Student: The target is a DUF6894 domain-containing protein from Methylobacterium, possibly just one domain of it: MPRYFFDVMDSTQSVPDEAGLDCRDLGEACRQAHALIAEAMSGPESTRIDWCAWRVEVRDEARGLVFTVPFLPR

The starting nanobody, numbered sequentially along its chain: QVQLQESGGGLVQAGGSLRLSCAASGNIHGIYLMGWYRQAPGKEREFVASISISGTTSYADSVKGRFTISRDNAKNTVYLQMNSLKPEDTAVYYCAVYKLELSGRFKWSDYWGQGTQVTVSS

Modelled complex:
């Protein structure tokens, strides 16, 4: 299975995903990115965080950017 | 692995002012929210104020207009300026940090200081 890395960031900080996750295909990687956003936004005190600049950058094993998912839909 | 050190508590007369400080140290990457909570004797801990990494502030209704939260990004320190203090502000004030952890999978963690006593006499 290909491995994808789900880095989380906003305009000021980047939190790299060092472990990654094995995904069957890009569709699963996309579903995992959305699941991660949902978990992050359901955390304690999440309503006090301004999510507008937050995003997930999904990278492959070559560390190339594959796609980006913003926390807030446009 | 975030350590929080609070300071600035004490005894003050009603109408007075205090400034609380909370310095965060250790693994400070991924800190997205810092704030203050308080607990009076016989009551539940309640939210006071918070500031996000982007500078967005939030306040409990009971302190709006009297308390101001601010952050010194260079020092990873948050301040609570408390003006027009009332006896009902008497409590132990706790600093808290809300952080995203990436050991394995994404997790939110909260870190708490030991608290600093604020006593407002009438």
């Amino acid at each position: 299975m290909p491995r994808y890395f789900f880095d989380v960031m906003d305009s000021t900080q980047s939190v790299p995903d060092e472990a990654g996750l094995d995904c069957r295909d890009l569709g699963e990687a996309c579903r995992q990115a959305h699941a991660l956003i949902a978990e992050a936004m359901s955390g304690p005190e999440s309503t006090r965080i301004d999510w507008c600049a937050w995003r997930v950058e999904v990278r492959d094993e070559a560390r190339g950017l594959v796609f980006t998912v913003p926390f807030l839909p446009r | 692995q975030v350590q929080l050190q609070e300071s600035g508590g004490g005894l003050v007369q009603a109408g007075g002012s205090l400034r609380l400080s909370c310095a965060a140290s250790g693994n400070i990457h991924g800190i997205y929210l810092m704030g203050w909570y308080r607990q009076a004797p016989g009551k539940e801990r309640e939210f006071v104020a918070s500031i996000s990494i982007s500078g967005t502030t939030s306040y409990a209704d009971s302190v709006k207009g009297r308390f101001t939260i601010s952050r010194d990004n260079a020092k990873n320190t948050v301040y609570l300026q408390m003006n027009s203090l009332k006896p009902e502000d008497t409590a132990v004030y706790y600093c808290a940090v809300y952080k995203l952890e990436l050991s394995g999978r994404f997790k939110w963690s909260d870190y708490w200081g030991q608290g600093t006593q604020v006593t407002v006499s009438s």

Tutor: All the structures and binding effects we discuss are computed, and none has been measured.

Student: The first step is G30R/Y98N/L102P. What do the original residues touch, and what happens?

Tutor: In CDR1, the backbone of G30 hydrogen-bonds to target Q13. In CDR3, Y98 rests on target P44, and L102 on target V15, P16 and D17. The variant scores far below the start, which remains the current lead. It cannot be placed reliably on the target, and no single replacement can be blamed.

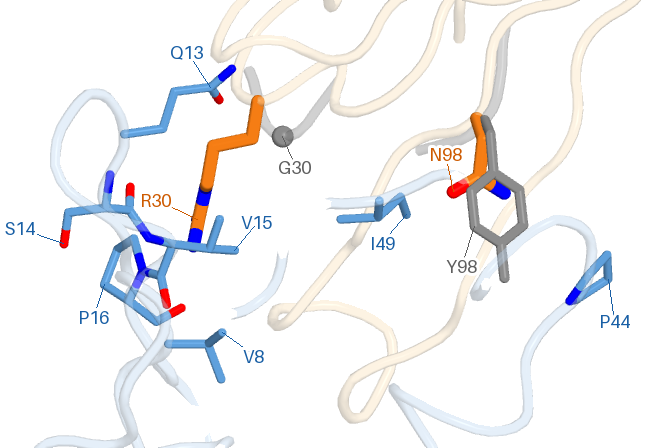
G30R and Y98N laid onto the earlier design's pose near target Q13 and P44, with old side chains gray, new ones orange and target residues blue. Throughout, dashed lines are the polar contacts of just the one model drawn; the text goes by what most predictions agree on, which may be fewer bonds.

Student: What about G30L alone, at the glycine bonded to target Q13?

Tutor: It is predicted to be deleterious and is dropped. The binding pose is again uncertain, so contacts offer no explanation. Glycine permits backbone shapes that other residues resist, which may matter in this loop.

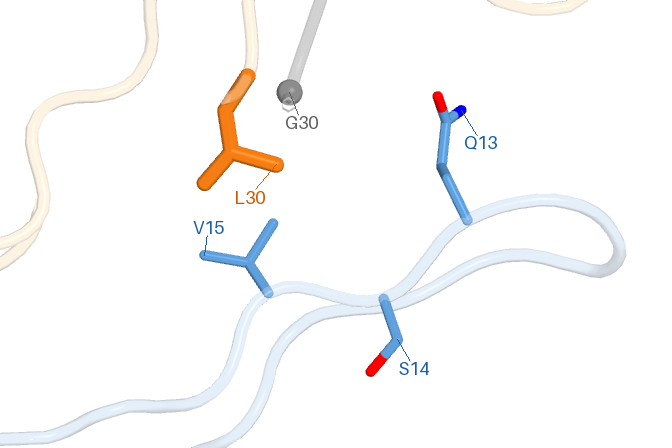
G30L beside target Q13, S14 and V15.

Student: And L102I, at the leucine lying against target V15, P16 and D17?

Tutor: That scores far above the start and becomes the current lead. I102 keeps target V15 and D17 and trades P16 for V8. CDR1 shifts too: binder I31 gives up its hydrogen bond to target Q13 and meets V8, I49 and W51, while binder Y32 leaves Q13 and V15. Isoleucine branches closer to the backbone than leucine, and that shape may seat both loops better on the hydrophobic surface.

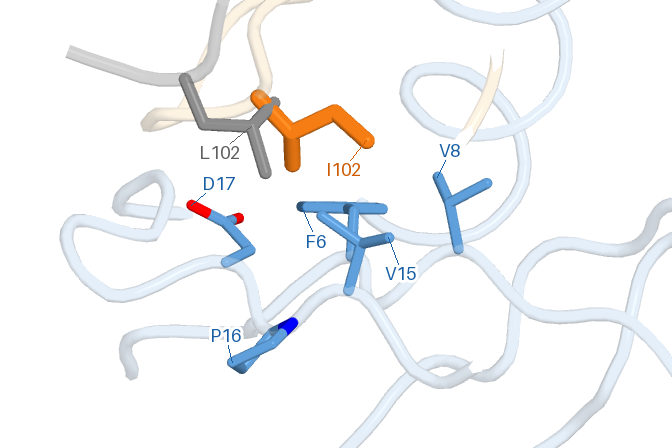
L102I among target V8, V15, P16 and D17.

Student: How does S52D fare in CDR2?

Tutor: S52 only grazes target R48. The replacement is predicted to be beneficial and joins the current lead. D52 lies against target I49 and hydrogen-bonds to the backbone of target D50. A carboxylate is a good acceptor for a backbone NH, so it probably anchors a loop that serine left loose.

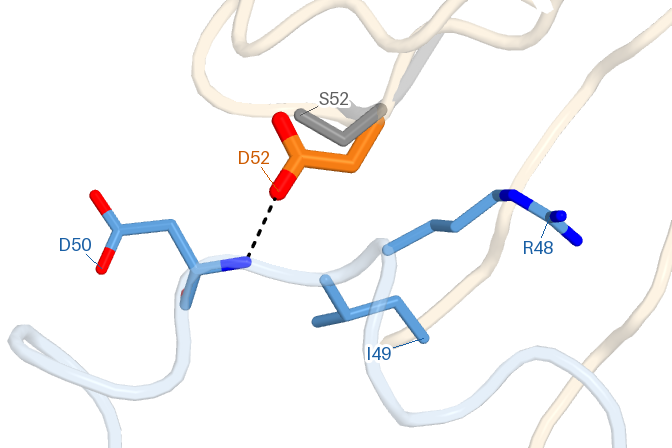
S52D next to target R48, I49 and D50.

Student: Next is H29S/D52S/I102L.

Tutor: H29, in CDR1, touches target V15. D52 holds target I49 and D50, and I102 covers target V8, V15 and D17. This variant scores far below the current lead and is discarded. S29 and S52 make only glancing contact. L102 keeps the same partners, but binder I31 loses target V8, I49 and W51. Undoing both earlier gains could account for the drop, so the effect of H29S stays unknown.

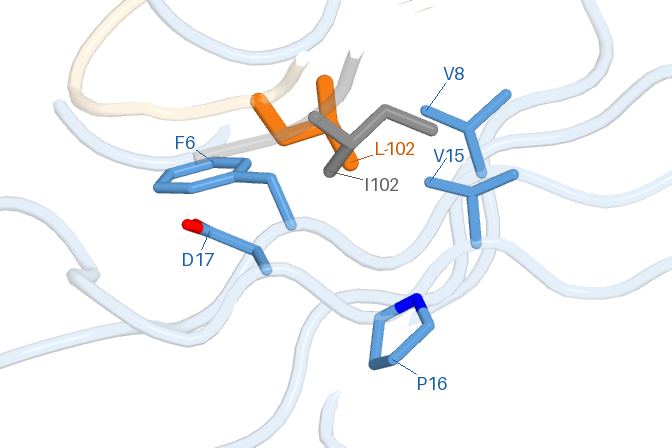
I102L near target V8, V15 and D17.

Student: What does Y32Q do in CDR1?

Tutor: Y32 has no consistent target partner in the current lead. The replacement is predicted to be strongly deleterious, so the lead stands. The new glutamine hydrogen-bonds to target Q13 and touches W54, but binder G30 loses its bond to Q13, and binder I31 loses target V8 and I49. Here the new contacts seem not to repay the disturbance to the loop.

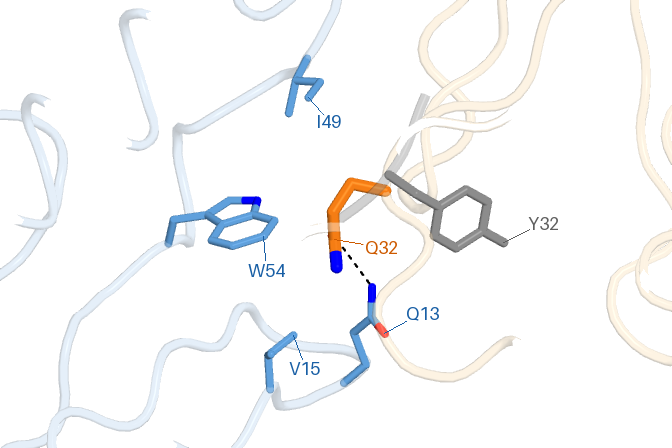
Y32Q with target Q13, V15, I49 and W54.

Student: And its neighbor, with L33F?

Tutor: L33 sits against target E45, R48 and I49. Phenylalanine scores far below it and is not kept. F33 retains E45 and I49 but misses R48, and binder G30 and I31 lose contacts as well. The rigid ring may be too bulky for this spot, pushing CDR1 out of position.

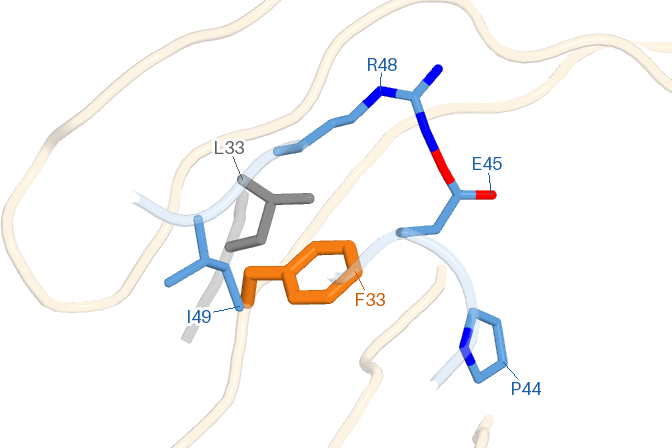
L33F against target E45, R48 and I49.

Student: What about S103T in CDR3?

Tutor: S103 just brushes target D17 and A19. The replacement is predicted to be deleterious, and serine stays. T103 brushes the same residues, while binder I31 loses a contact with target F71. The local contacts do not explain the result.

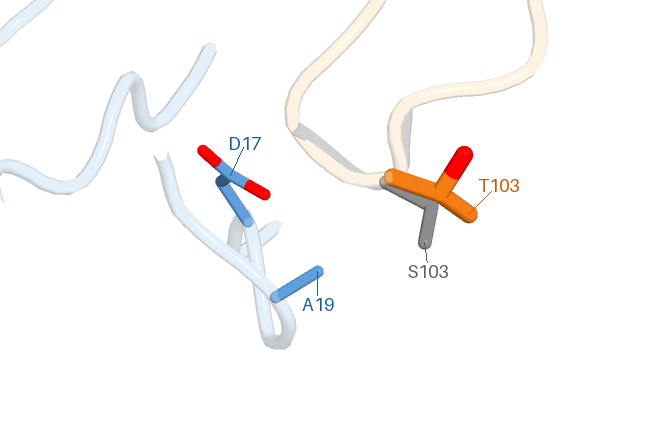
S103T beside target D17 and A19.

Student: Now Y32Q/I53V/F106P, with one replacement in each CDR.

Tutor: Y32 has no steady partner, I53 touches target W54, and F106 reaches target F6, V8, L36, A40 and V56. The combination scores above the current lead and takes its place. Binder Q32 bonds to target Q13 and touches W54, V53 moves to target Q13, and P106 lies on the target helix at L36, E39 and A40. Binder H29, T56 and L100 gain contacts with target S14, D50 and W54 respectively, though binder G30 and I31 lose some.

Student: But Y32Q did badly alone.

Tutor: Yes, so I53V, F106P or both presumably offset it or change its setting. Proline may stiffen CDR3 in a useful shape, but this step does not isolate that effect.

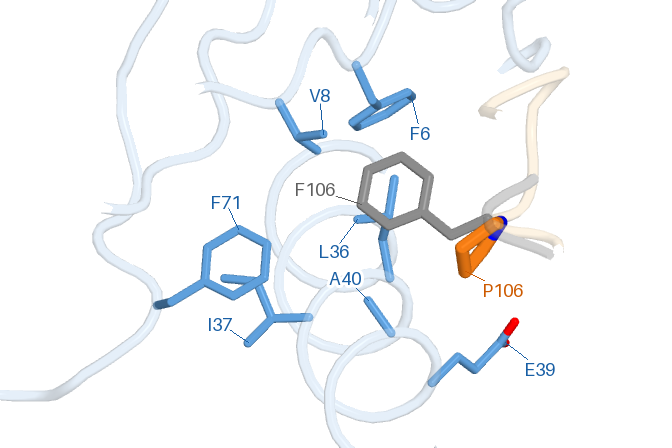
F106P with target F6, V8, L36, E39 and A40.

Student: What happens with S54R in CDR2?

Tutor: S54 is in faint contact with target D50. The replacement is predicted to be neutral, and the current lead keeps serine. R54 hydrogen-bonds to target S11, but a bond at the rim may bring little once it has displaced water and restrained a long side chain.

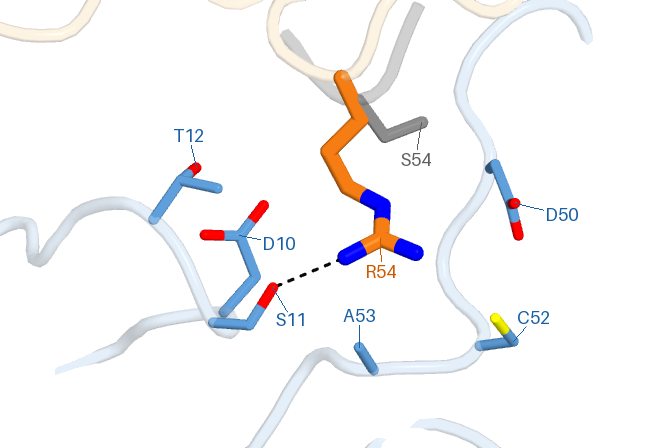
S54R near target D10, S11 and D50.

Student: And G104E/R105D/P106H in CDR3?

Tutor: The backbone of G104 bonds to target D17, R105 forms a salt bridge with target E39, and P106 rests on target L36, E39 and A40. The variant scores far below the current lead and is dropped, with no dependable pose to inspect. Placing acids near D17 and E39 could cause repulsion, though losing the proline may also matter.

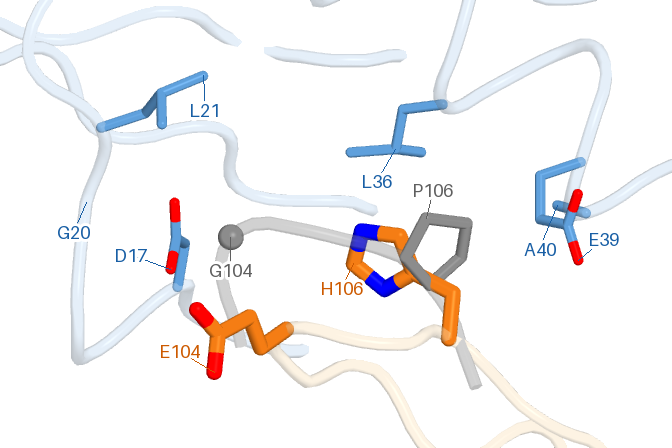
P106H and G104E near target D17, L36, E39 and A40.

Student: How about Q32L/Y98S/I102L?

Tutor: Binder Q32 engages target Q13 and W54, and Y98 now touches target E45. I102 contacts target V8, V15, D17 and L36, with a backbone-to-backbone hydrogen bond to target E18. The set is predicted to be deleterious and is not adopted. L32 adds target W51 but cannot make glutamine's hydrogen bond, and S98 still touches E45. L102 gains target D7 and P16 but loses L36, while binder W108 leaves target G43 and P44. The loss fits the earlier preference for isoleucine, although any of the replacements could contribute.

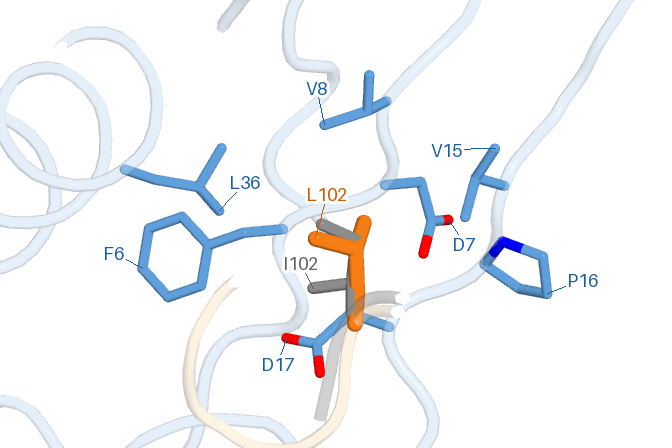
I102L among target D7, V8, V15, P16, D17 and L36.

Student: Next comes G30N/L33I/S54T.

Tutor: G30 now only skims target V15, L33 lies against target E45, R48 and I49, and S54 skims target D50. This scores below the current lead, which is retained. N30 meets V15 more fully, I33 keeps leucine's partners, and T54 stays peripheral. Binder H29 loses its bond to the backbone of target S14, so a shift in CDR1 is a possible cause, without one clear culprit.

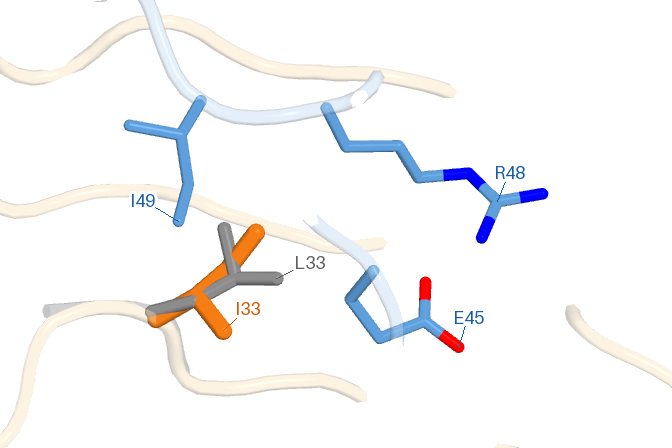
L33I against target E45, R48 and I49.

Student: What about D52T/V53K/S103N?

Tutor: D52 touches target I49 and bonds to the D50 backbone, V53 meets target Q13, and S103 sits loosely by target D17, E18 and A19. The variant is predicted to be deleterious and is set aside. T52 keeps I49 but lacks the hydrogen bond, K53 hardly reaches Q13, and N103 remains loose. Binder L33, T56 and L100 also lose contacts, consistent with a weakened CDR2 anchor.

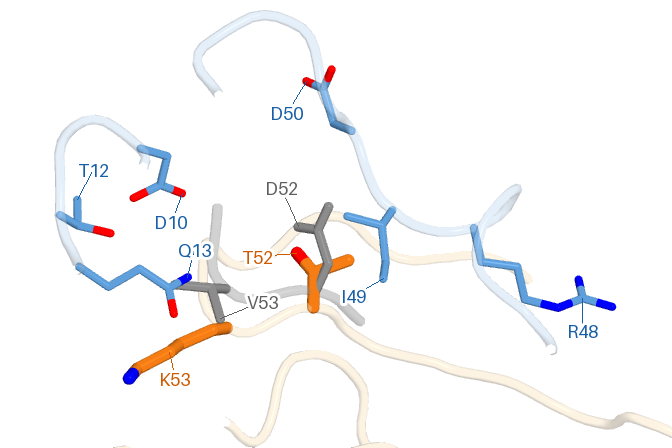
D52T and V53K near target Q13, I49 and D50.

Student: And D52N/S103D/G104S?

Tutor: D52 holds target I49 and D50, S103 lies near target D17, and the G104 backbone bonds to that same aspartate. The result scores far below the current lead and is rejected. N52 bonds to the backbone of target R48 instead, and D103 brings a negative charge close to D17. S104 keeps the D17 bond and adds one to the backbone of target G20. The lost anchor and the charge repulsion are both plausible causes.

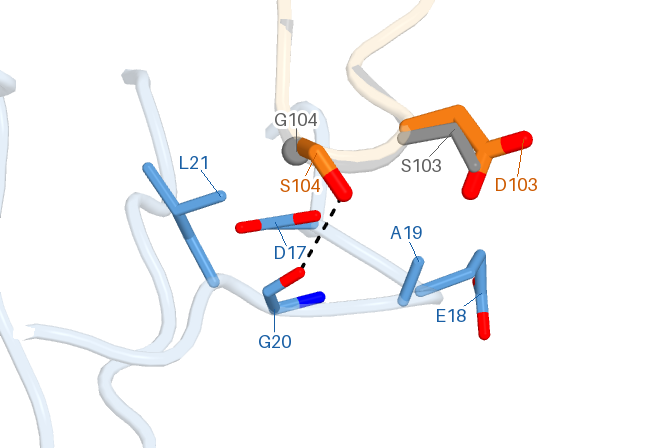
G104S and S103D beside target D17, A19 and G20.

Student: What does W108F do in CDR3?

Tutor: W108 hydrogen-bonds to the backbone of target A40 and nestles among target G43, P44, I49 and W51. The replacement is predicted to be strongly deleterious, so tryptophan stays. F108 touches A40, G43, P44 and W51, but it loses I49 and has no ring NH to donate a hydrogen bond. The site appears to need both the size and the donor of an indole.

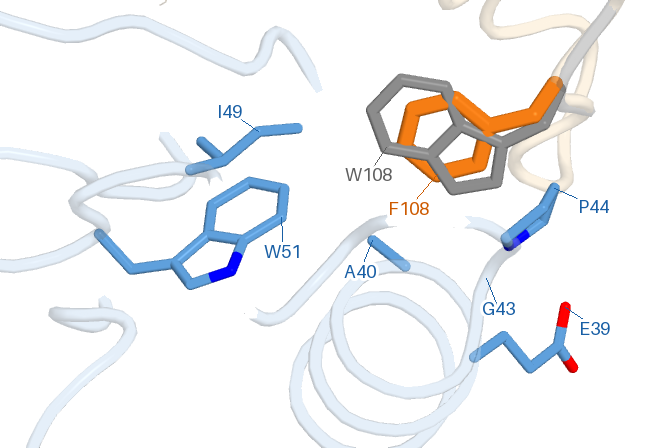
W108F among target A40, G43, P44, I49 and W51.

Student: How does S58G/Y98K/S103Y fare?

Tutor: S58, in CDR2, touches target R48. Y98 touches target E45, and S103 is at the edge near target D17, E18 and A19. The variant scores far below the current lead and goes no further. Lysine near E45 might look attractive, but the pose is too uncertain to assign a cause.

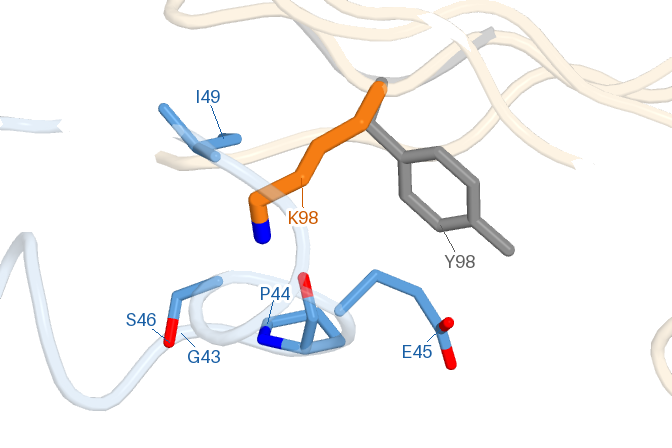
Y98K laid onto the earlier design's pose near target P44, E45 and I49.

Student: What about G104W, at the glycine whose backbone bonds to target D17?

Tutor: It is predicted to be neutral, so the current lead is unchanged. W104 keeps the D17 bond, adds a backbone bond to the target's Q32, and lies against target G20, L21 and Q32. There is evidently room for a large ring, though the added contacts may only balance the cost of replacing a flexible glycine.

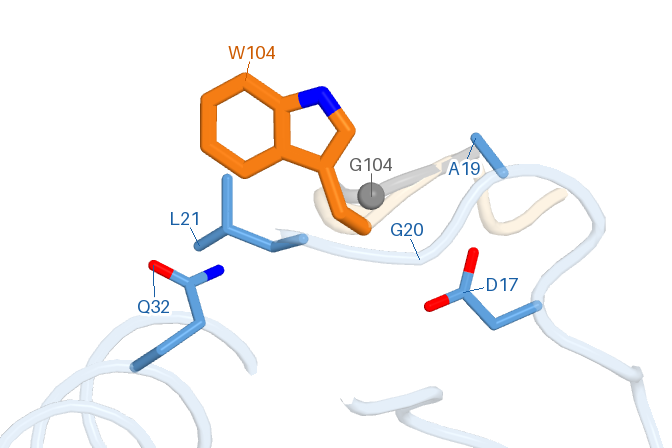
G104W with target D17, G20, L21 and Q32.

Student: And I102T?

Tutor: I102 contacts target V8, V15, D17 and L36 and pairs its backbone with target E18. Threonine scores far below it and is not kept. T102 retains only V8, while binder H29 and G104 lose their bonds to target S14 and D17. Threonine shares isoleucine's branching but is smaller and polar, so the site seems to need hydrophobic bulk as well as shape.

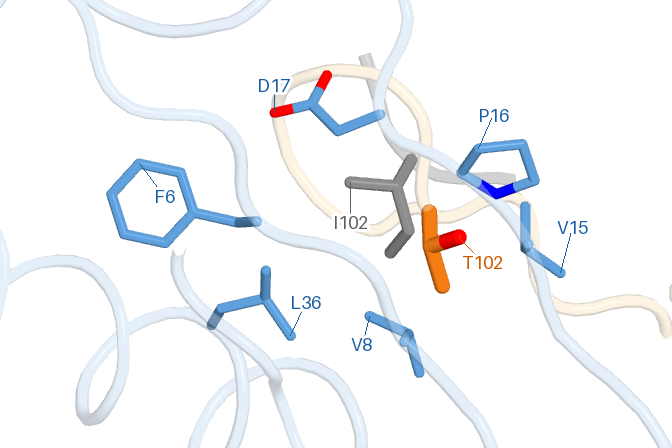
I102T among target V8, V15, D17 and L36.

Student: Which design is best overall?

Tutor: The one carrying Y32Q/S52D/I53V/L102I/F106P. It scores far above the start, and its modelled interface is confident: QVQLQESGGGLVQAGGSLRLSCAASGNIHGIQLMGWYRQAPGKEREFVASIDVSGTTSYADSVKGRFTISRDNAKNTVYLQMNSLKPEDTAVYYCAVYKLEISGRPKWSDYWGQGTQVTVSS

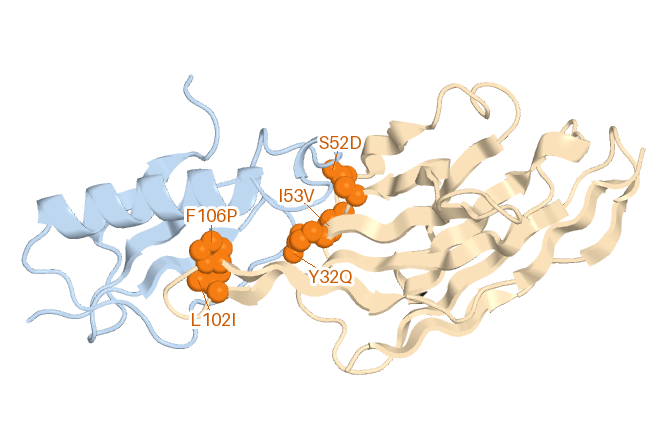
The whole final complex, with the target pale blue, the binder pale orange and side chains that differ from the start as orange spheres.

Student: So what does this target want from a binder?

Tutor: The predictions favor isoleucine at binder position 102, against target V8, V15 and L36, and tryptophan at 108, bonded to the target A40 backbone. They favor aspartate at 52 for the target D50 backbone, and leucine over phenylalanine at 33, beside target E45, R48 and I49. Binder Q32, V53 and P106 are supported only as a set. Binder R105 pairs with target E39, though its value is not tested alone, while positions 54 and 104 each tolerate a large side chain without gain.

The predictions argue against a small polar residue at 102, a smaller ring at 108, leucine at 30 and threonine at 103. Less certainly, they discourage acids facing target D17 or E39, and they give little reason to add contacts at the rim.